The target was a DUF1127 domain-containing protein from Paracoccaceae.

Target sequence: MTIVTDFNVTTPSFGAALTARWTALREQMAKRALYRKTLSELQCLTGRELADLGIHRSAIRGIAYEAAFGE

Starting nanobody, numbered sequentially along the chain: EVQLVESGGGLVQPGGSLRLSCAASGFNLRYFSLSWVRQAPGKGLEWIGRIAFKDNLAYNPSLKSLVTISRDNSKNTLYLQMNSLRAEDTATYYCARGSIVNLSPDPGLFEYWGQGTTVTVSS

Co-folded model of the target and the binder:
Amino acid sequence: MTIVTDFNVTTPSFGAALTARWTALREQMAKRALYRKTLSELQCLTGRELADLGIHRSAIRGIAYEAAFGE
Amino acid sequence: EVQLVESGGGLVQPGGSLRLSCAASGFNLRYFSLSWVRQAPGKGLEWIGRIAFKDNLAYNPSLKSLVTISRDNSKNTLYLQMNSLRAEDTATYYCARGSIVNLSPDPGLFEYWGQGTTVTVSS
């Protein structure tokens, strides 16, 4: 018997693979939403308000990215 | 998904010490304002203190001598060290996340909360 294709072995894992991809997409979308919210909040601050937080305006995009996506 | 999970609560004798932990996930703890808040049985929420970006600490003046807030950014974990505990310190202790920009001590402004860990101070 040639085991080139075994449809039954492949089929049981198909739903799990789709679920994992969907979960990963949801997690990435949540992190992007946090990034956008955080960046928007920082962009609305004055230079004095940023300085009070210890943040340079040139760093706000990097900080927002690290806050959302960093580990 | 943003999650905060407190641990380290339990029974402790008066005069004792206890360290609570709050494990954070779904965001980088380093950049946000993180607060400890407690609620004694039958009482309202009491803000204990916060740590924010660049270790910007603030404490409730009435509790400042009893508590120390710290964090370990490599473990994405917030800590509360409590010393000289008294019966009135019996409460459920929560960690909560504010925003990077809003350092207000008002618990009504905190967006994410843990489930809490219970501390009982009794002989």

Every structure and binding effect described here was predicted by computation rather than measured.

## Variant 1: N28Y/Y31W

Both mutations enlarged side chains in the binder's CDR1. N28 had hydrogen-bonded to the backbone of target E66 and A67 and rested against A67 and G70, while Y31 lay on target I63, E66 and A67. In the N28Y/Y31W variant, predicted recognition of the target was poorer than in the starting design, which remained the running best. The complex could not be modelled reliably. The larger rings may have crowded the end of this target helix.

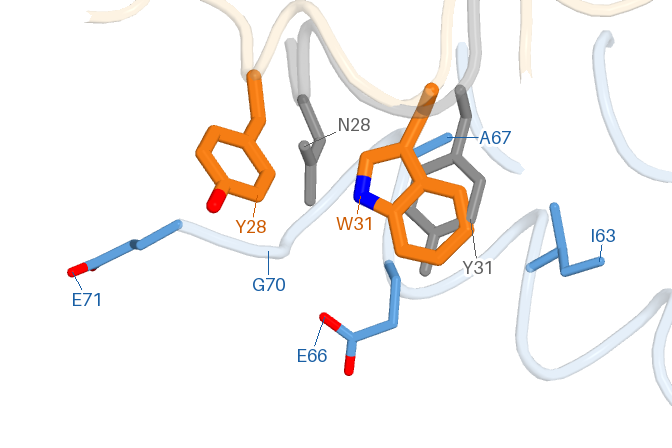
N28Y/Y31W near target I63, E66, A67 and G70, with old side chains in gray, new ones in orange and target residues in blue. The close-ups each come from a single predicted structure, whose polar contacts are dashed; the text counts only contacts that most of the models share.

## Variant 2: Y31W/V101E

Y31W was next paired with a mutation in CDR3, where V101 had nestled against target E41, L42 and L45. In the Y31W/V101E variant, the binder's computed hold on the target was weaker. No dependable binding position emerged. A glutamate would plausibly be unwelcome between two leucines and another acid, although the tryptophan could also have been responsible.

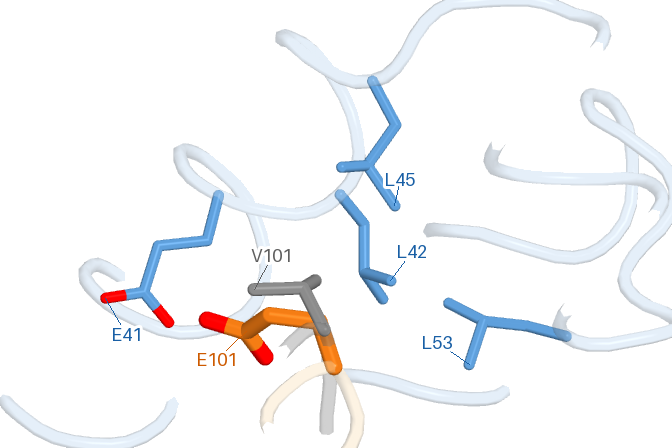
V101E beside target E41, L42, L45 and L53.

## Variant 3: F32V/S99N

F32 in CDR1 had contacted target L34 and A67, whereas S99 in CDR3 only grazed target E41. When introduced into this binder, F32V/S99N impaired predicted binding. The new side chains could not be placed with confidence, but valine may have been too short to bridge the two nonpolar residues that the phenyl ring had reached.

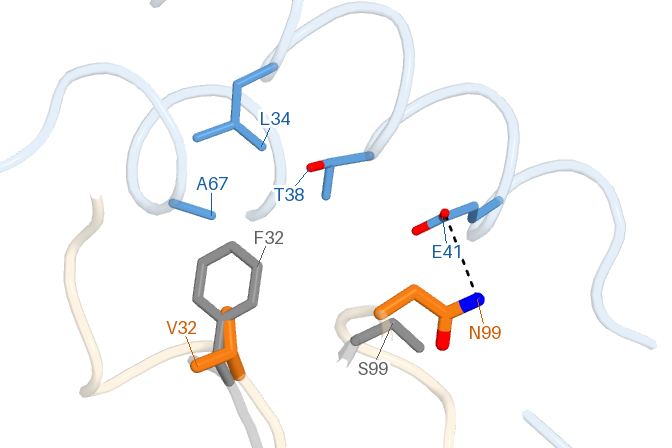
F32V/S99N with target L34, T38, E41 and A67.

## Variant 4: Y31I/K54R

This pair removed the ring lying on target I63, E66 and A67 and altered K54 in CDR2, which had touched target G54 and hydrogen-bonded to its backbone. Relative to the running best, Y31I/K54R seemed to disfavor complex formation in the model. The binding geometry was uncertain. Since arginine kept the positive charge, the loss of the flat ring was chemically the larger change, though neither mutation was tested alone.

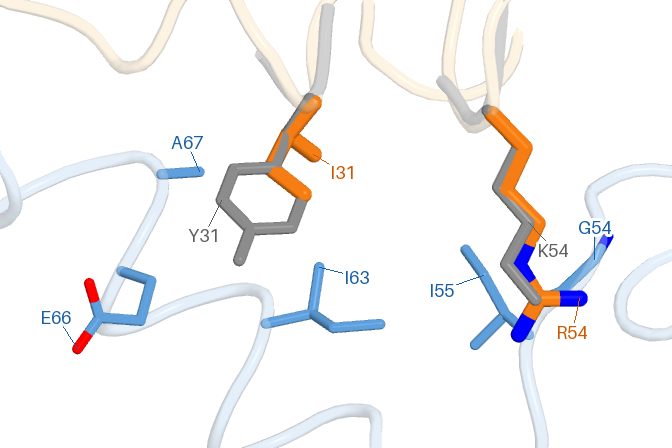
Y31I/K54R laid onto the earlier design's pose, with target G54, I55, I63, E66 and A67.

## Variant 5: N28I/I100H

Binder N28 had bonded to the target backbone at E66 and A67, and I100 in CDR3 had leaned on target T38. In the N28I/I100H variant, recognition of the target was predicted to be poorer than in the running best. No trustworthy contacts could be read. Isoleucine cannot make an amide's hydrogen bonds and histidine is more polar than the residue it replaced, so either might have contributed.

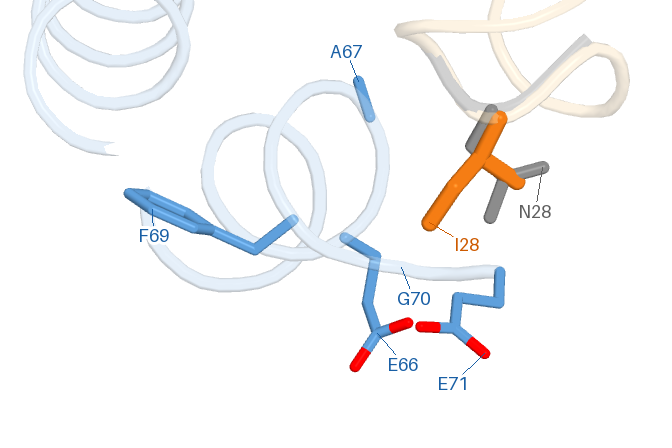
N28I superimposed on the earlier design's pose, near target E66, A67, F69 and G70.

## Variant 6: F53V/S99Y

One ring was removed from CDR2, where F53 had covered target I55 and I63, and another was added at binder S99, just within reach of target E41. In the F53V/S99Y variant, the binder's modelled hold was weaker. Its placement was unresolved. Valine probably buried less of the two isoleucines, and tyrosine may have lacked room.

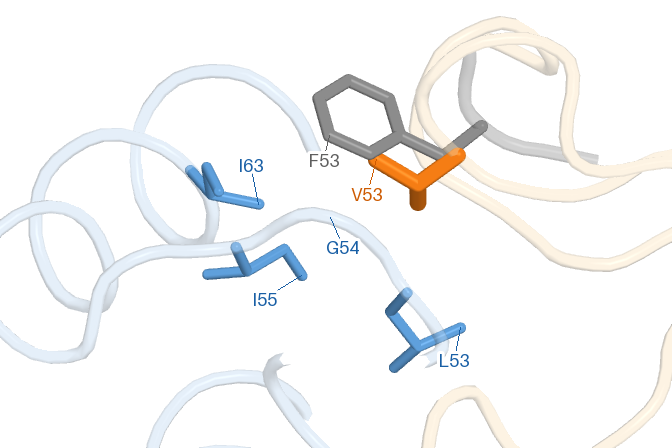
F53V with target L53, G54, I55 and I63.

## Variant 7: F32W/I100T

These mutations enlarged binder F32, which sat against target L34 and A67, and put a smaller, polar residue at binder I100, next to target T38. Introducing F32W/I100T was predicted to impair binding. The model gave no reliable complex. An oversized ring and a loss of nonpolar surface were both possible causes.

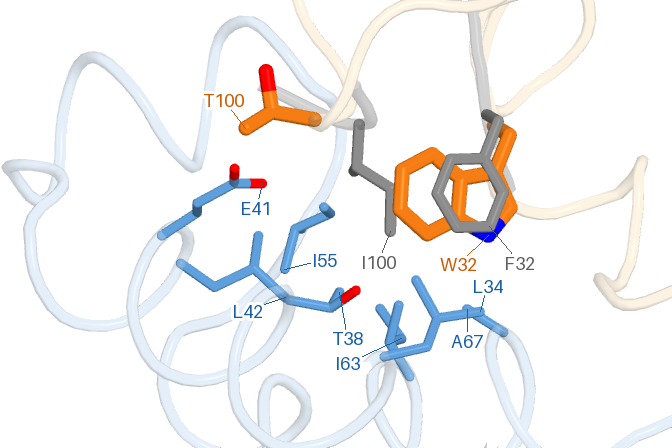
F32W/I100T laid onto the earlier design's pose, among target L34, T38, L42, I63 and A67.

## Variant 8: Y31K/I100V

A flexible cation replaced the tyrosine on target I63, E66 and A67, while the isoleucine touching target T38 lost one carbon. Relative to the running best, Y31K/I100V appeared to disfavor the computed complex. No settled arrangement was found. Lysine might in principle pair with target E66, but any such attraction apparently did not make up for the lost packing.

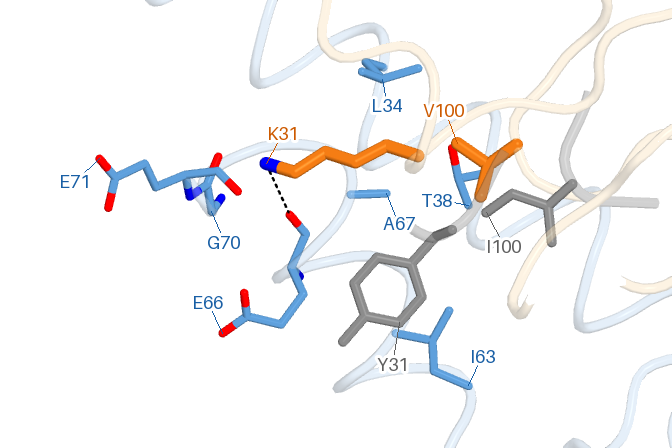
Y31K/I100V near target L34, T38, I63, E66 and A67.

## Variant 9: F27Y/Y31P

In CDR1, F27 had only brushed target L34 and A67, while Y31 made fuller contact with target I63, E66 and A67. In the F27Y/Y31P variant, predicted recognition was poorer than in the running best. The binder could not be positioned reliably. Proline removed the aromatic surface and restricts the backbone, so it may also have distorted the loop.

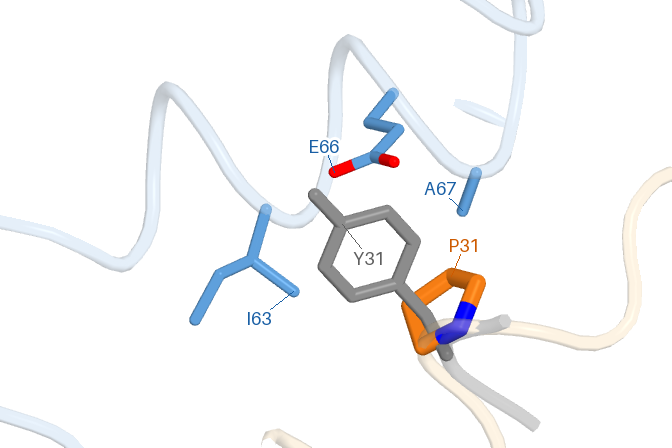
Y31P facing target I63, E66 and A67.

## Variant 10: L34N/L103K

The binder's own L34, in CDR1, had no steady target contact, and L103 in CDR3 had rested on target L53. In the L34N/L103K variant, the binder's predicted hold on the target was stronger, and this became the running best.

K103 formed a salt bridge with target D52. Binder I100 shifted from target T38 to L42, while V101 lost its contact with L42 and K54 stopped packing against target G54. The new charge pair was a plausible source of the gain, but N34 could have helped indirectly by changing how the loops sat.

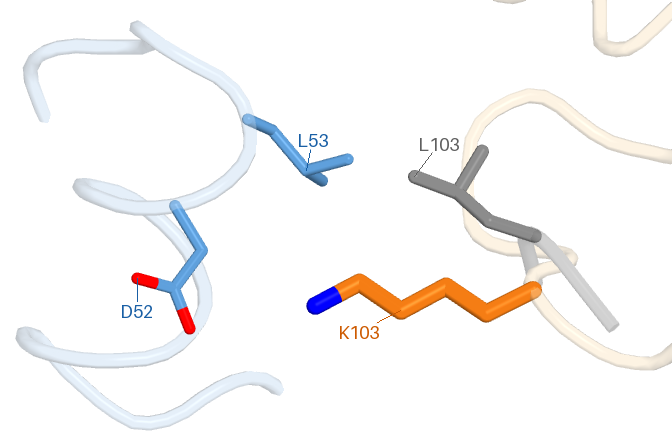
L103K beside target D52 and L53.

## Variant 11: D55G/A58Y

With L34N/L103K carried forward, two CDR2 residues were mutated, neither of which had consistently touched the target. When introduced into this binder, D55G/A58Y greatly improved predicted binding, and both mutations joined the running best.

Neither new residue made a lasting contact, so direct interactions did not explain the gain. Elsewhere, binder K54 traded its hydrogen bond to target G54 for packing against target L53, V101 regained target L42, and binder E111 no longer lay close to the like charge of target E41. Glycine may have let CDR2 turn more comfortably, or losing an aspartate may have suited an acidic site, but the share due to Y58 was unknown.

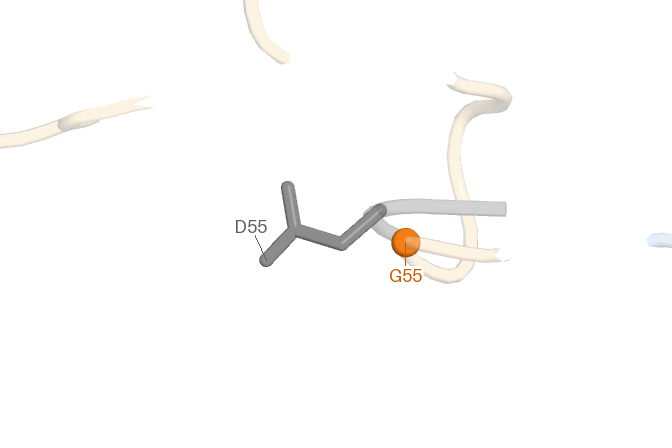
D55G, with no target residue near enough to be drawn.

## Variant 12: Y31H/S99W

In the new running best, Y31 lay against target E66 and A67, and S99 hydrogen-bonded to target E41. Relative to that design, Y31H/S99W seemed to strongly disfavor complex formation in the model. No credible binding mode remained. Tryptophan was unlikely to fit where a small hydroxyl had met the glutamate, and histidine offered less surface than tyrosine.

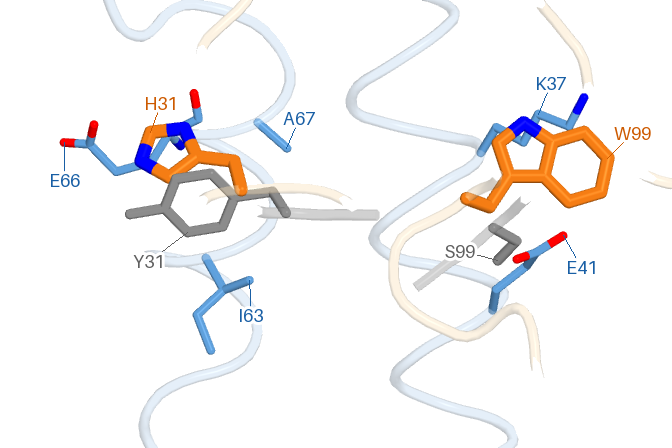
Y31H/S99W with target K37, E41, I63, E66 and A67.

## Variant 13: I100P/E111D

Both mutations fell in CDR3, where I100 had contacted target L42 and E111 had formed a salt bridge with target K37. In the I100P/E111D variant, computed recognition was far poorer than in the running best. The contacts were too uncertain to interpret. Proline could have bent the loop away from the target, and the shorter acid might have fallen short of K37, but this pair alone could not separate the effects.

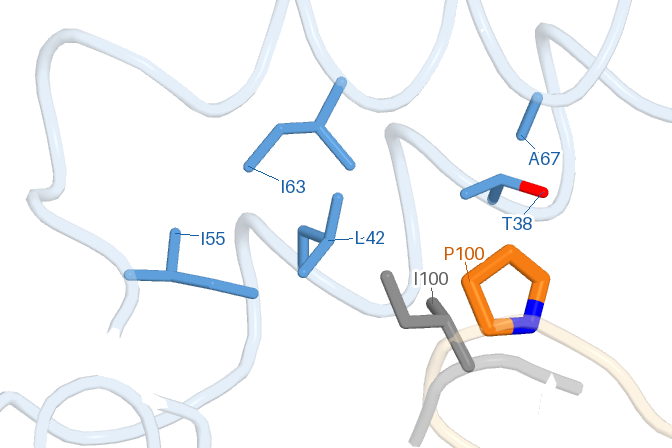
I100P among target T38, L42, I55, I63 and A67.

## Variant 14: F53M/V101H

Binder F53 had covered target I55 and I63, and V101 had fitted against target E41, L42 and L45. In the F53M/V101H variant, the binder's expected hold was much weaker.

M53 touched target L53 and I55 but not I63, and H101 kept target E41 and L45 but lost L42. The bond from binder S99 to E41 also disappeared. Renewed contacts of binder N28 with target A67, and of I100 with target T38, did not compensate. Both replacements probably fitted the nonpolar patch less well.

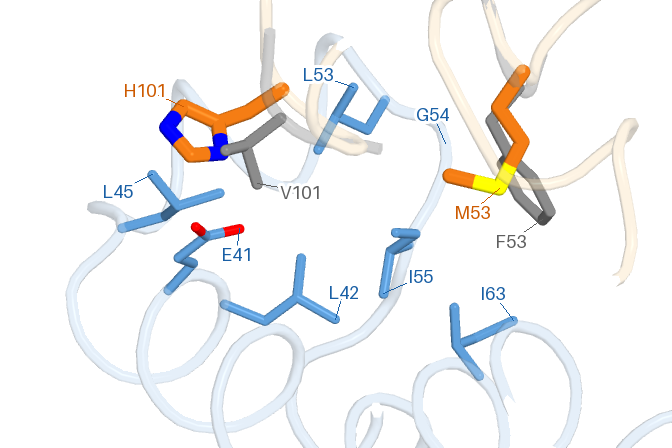
F53M/V101H with target E41, L42, L45, L53, I55 and I63.

## Variant 15: Y31L/S99H

Leucine replaced the tyrosine on target E66 and A67, and histidine replaced the serine bonded to target E41. Introducing Y31L/S99H severely impaired predicted binding. The model did not settle on a complex. Nonpolar character alone may have been insufficient at binder position 31, or histidine too bulky at 99.

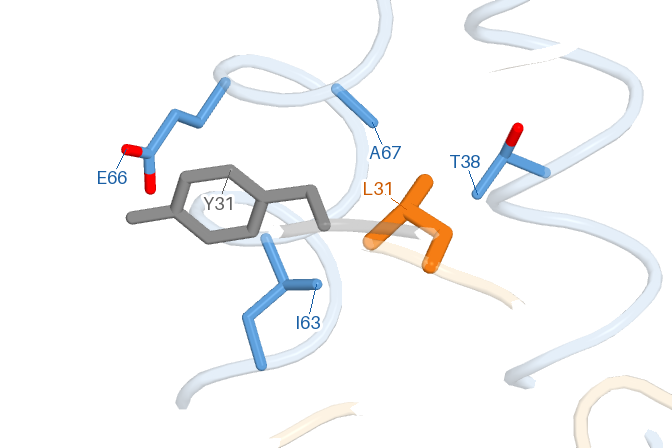
Y31L near target T38, I63, E66 and A67.

## Variant 16: F32Y/F53L

Binder F32, against target L34 and A67, gained a hydroxyl, while F53, against target I55 and I63, gave up its ring. Relative to the running best, F32Y/F53L was predicted to disfavor complex formation heavily. Neither new residue could be located with assurance. Even conservative mutations can be costly, here perhaps by burying an unpaired hydroxyl or leaving the isoleucines partly uncovered.

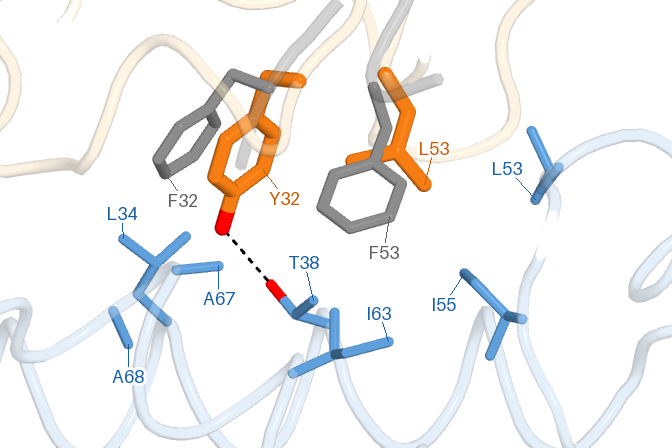
F32Y/F53L with target L34, T38, I55, I63 and A67.

## Variant 17: S99H/K103T

Binder S99 had hydrogen-bonded to target E41, whereas K103 by now only skimmed target D52. In the S99H/K103T variant, modelled recognition was far poorer than in the running best. The interface was left undefined. Both variants containing S99H had fared badly, which cast suspicion on it, although removing a positive charge near D52 may also have mattered.

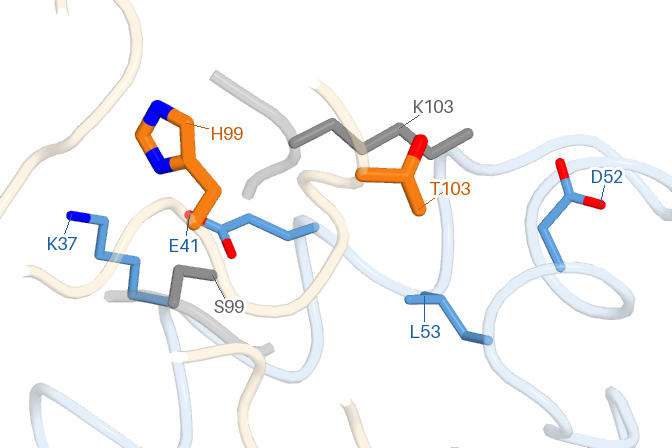
S99H/K103T near target K37, E41, D52 and L53.

## Variant 18: G55D/K103L

These mutations restored two starting residues while retaining binder N34 and Y58. G55 had no regular target partner, and K103 lay at the edge of contact with target D52. In the G55D/K103L variant, the binder's predicted hold was much weaker.

D55 made no steady contact, L103 returned to target L53, and binder N28 recovered its bonds to target E66 and A67. However, binder K54, S99 and I100 lost their respective contacts with target L53, E41 and L42. This suggested that G55, K103 or both supported the more favorable arrangement.

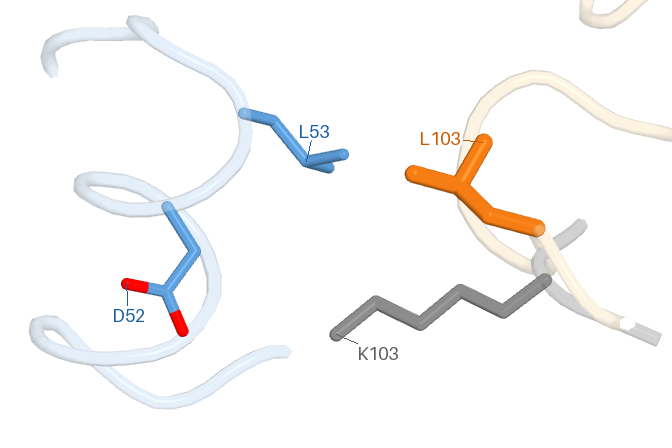
K103L beside target D52 and L53.

## Variant 19: L57P/E111D

L57 in CDR2 had no persistent target contact, and binder E111 was salt-bridged to target K37. When introduced into this binder, L57P/E111D improved predicted binding, and both mutations were kept.

Neither P57 nor D111 engaged the target steadily, so the contacts left the gain unexplained. Proline may have stiffened CDR2 in a useful shape. The salt bridge appeared dispensable, which made I100P the likelier cause of the decline in variant 13.

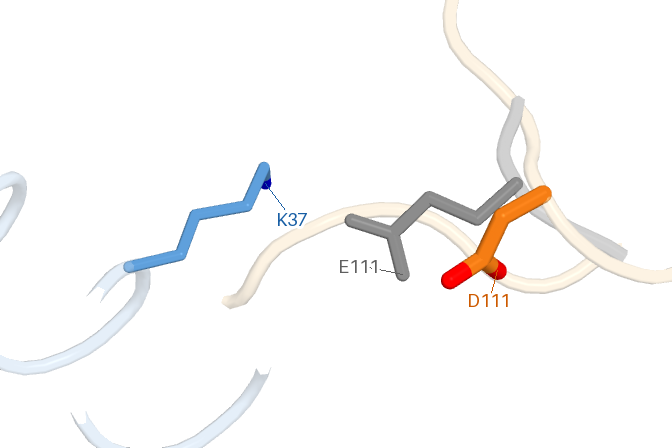
E111D with target K37.

## The overall best design

The best design carried L34N/D55G/L57P/A58Y/L103K/E111D. It was predicted to bind far better than the starting nanobody, and its interface was modelled with confidence.

Final sequence: EVQLVESGGGLVQPGGSLRLSCAASGFNLRYFSNSWVRQAPGKGLEWIGRIAFKGNPYYNPSLKSLVTISRDNSKNTLYLQMNSLRAEDTATYYCARGSIVNKSPDPGLFDYWGQGTTVTVSS

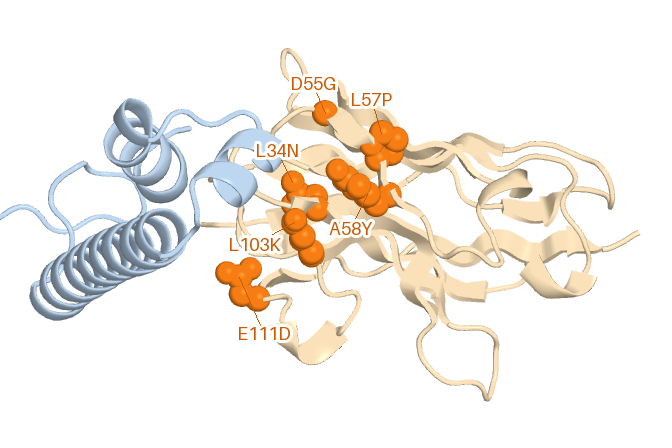
The whole final complex, with the target in pale blue, the binder in pale orange and side chains that differ from the start as orange spheres.

## What the predictions favored

The predictions favored keeping three aromatic binder residues: Y31 on target I63, E66 and A67, F32 on target L34 and A67, and F53 on target I55 and I63, with neighboring K54 against target L53 and G54. In CDR3 they favored a small hydrogen-bonding S99 for target E41, aliphatic I100 on target L42, and compact V101 against target E41, L42 and L45. Every variant that altered one of these residues did worse, though paired mutations left individual contributions uncertain.

Gains came from mutations around this core: lysine at binder position 103 near target D52, introduced with N34, and the noncontacting G55, P57 and Y58 in CDR2. The hydrogen bonds of binder N28 and the salt bridge to target K37 were absent from the best model. On these predictions, the changes to avoid were replacing or enlarging the core rings, adding bulk at binder position 99, putting polar or charged groups at 100 and 101, and placing proline at positions that touched the target.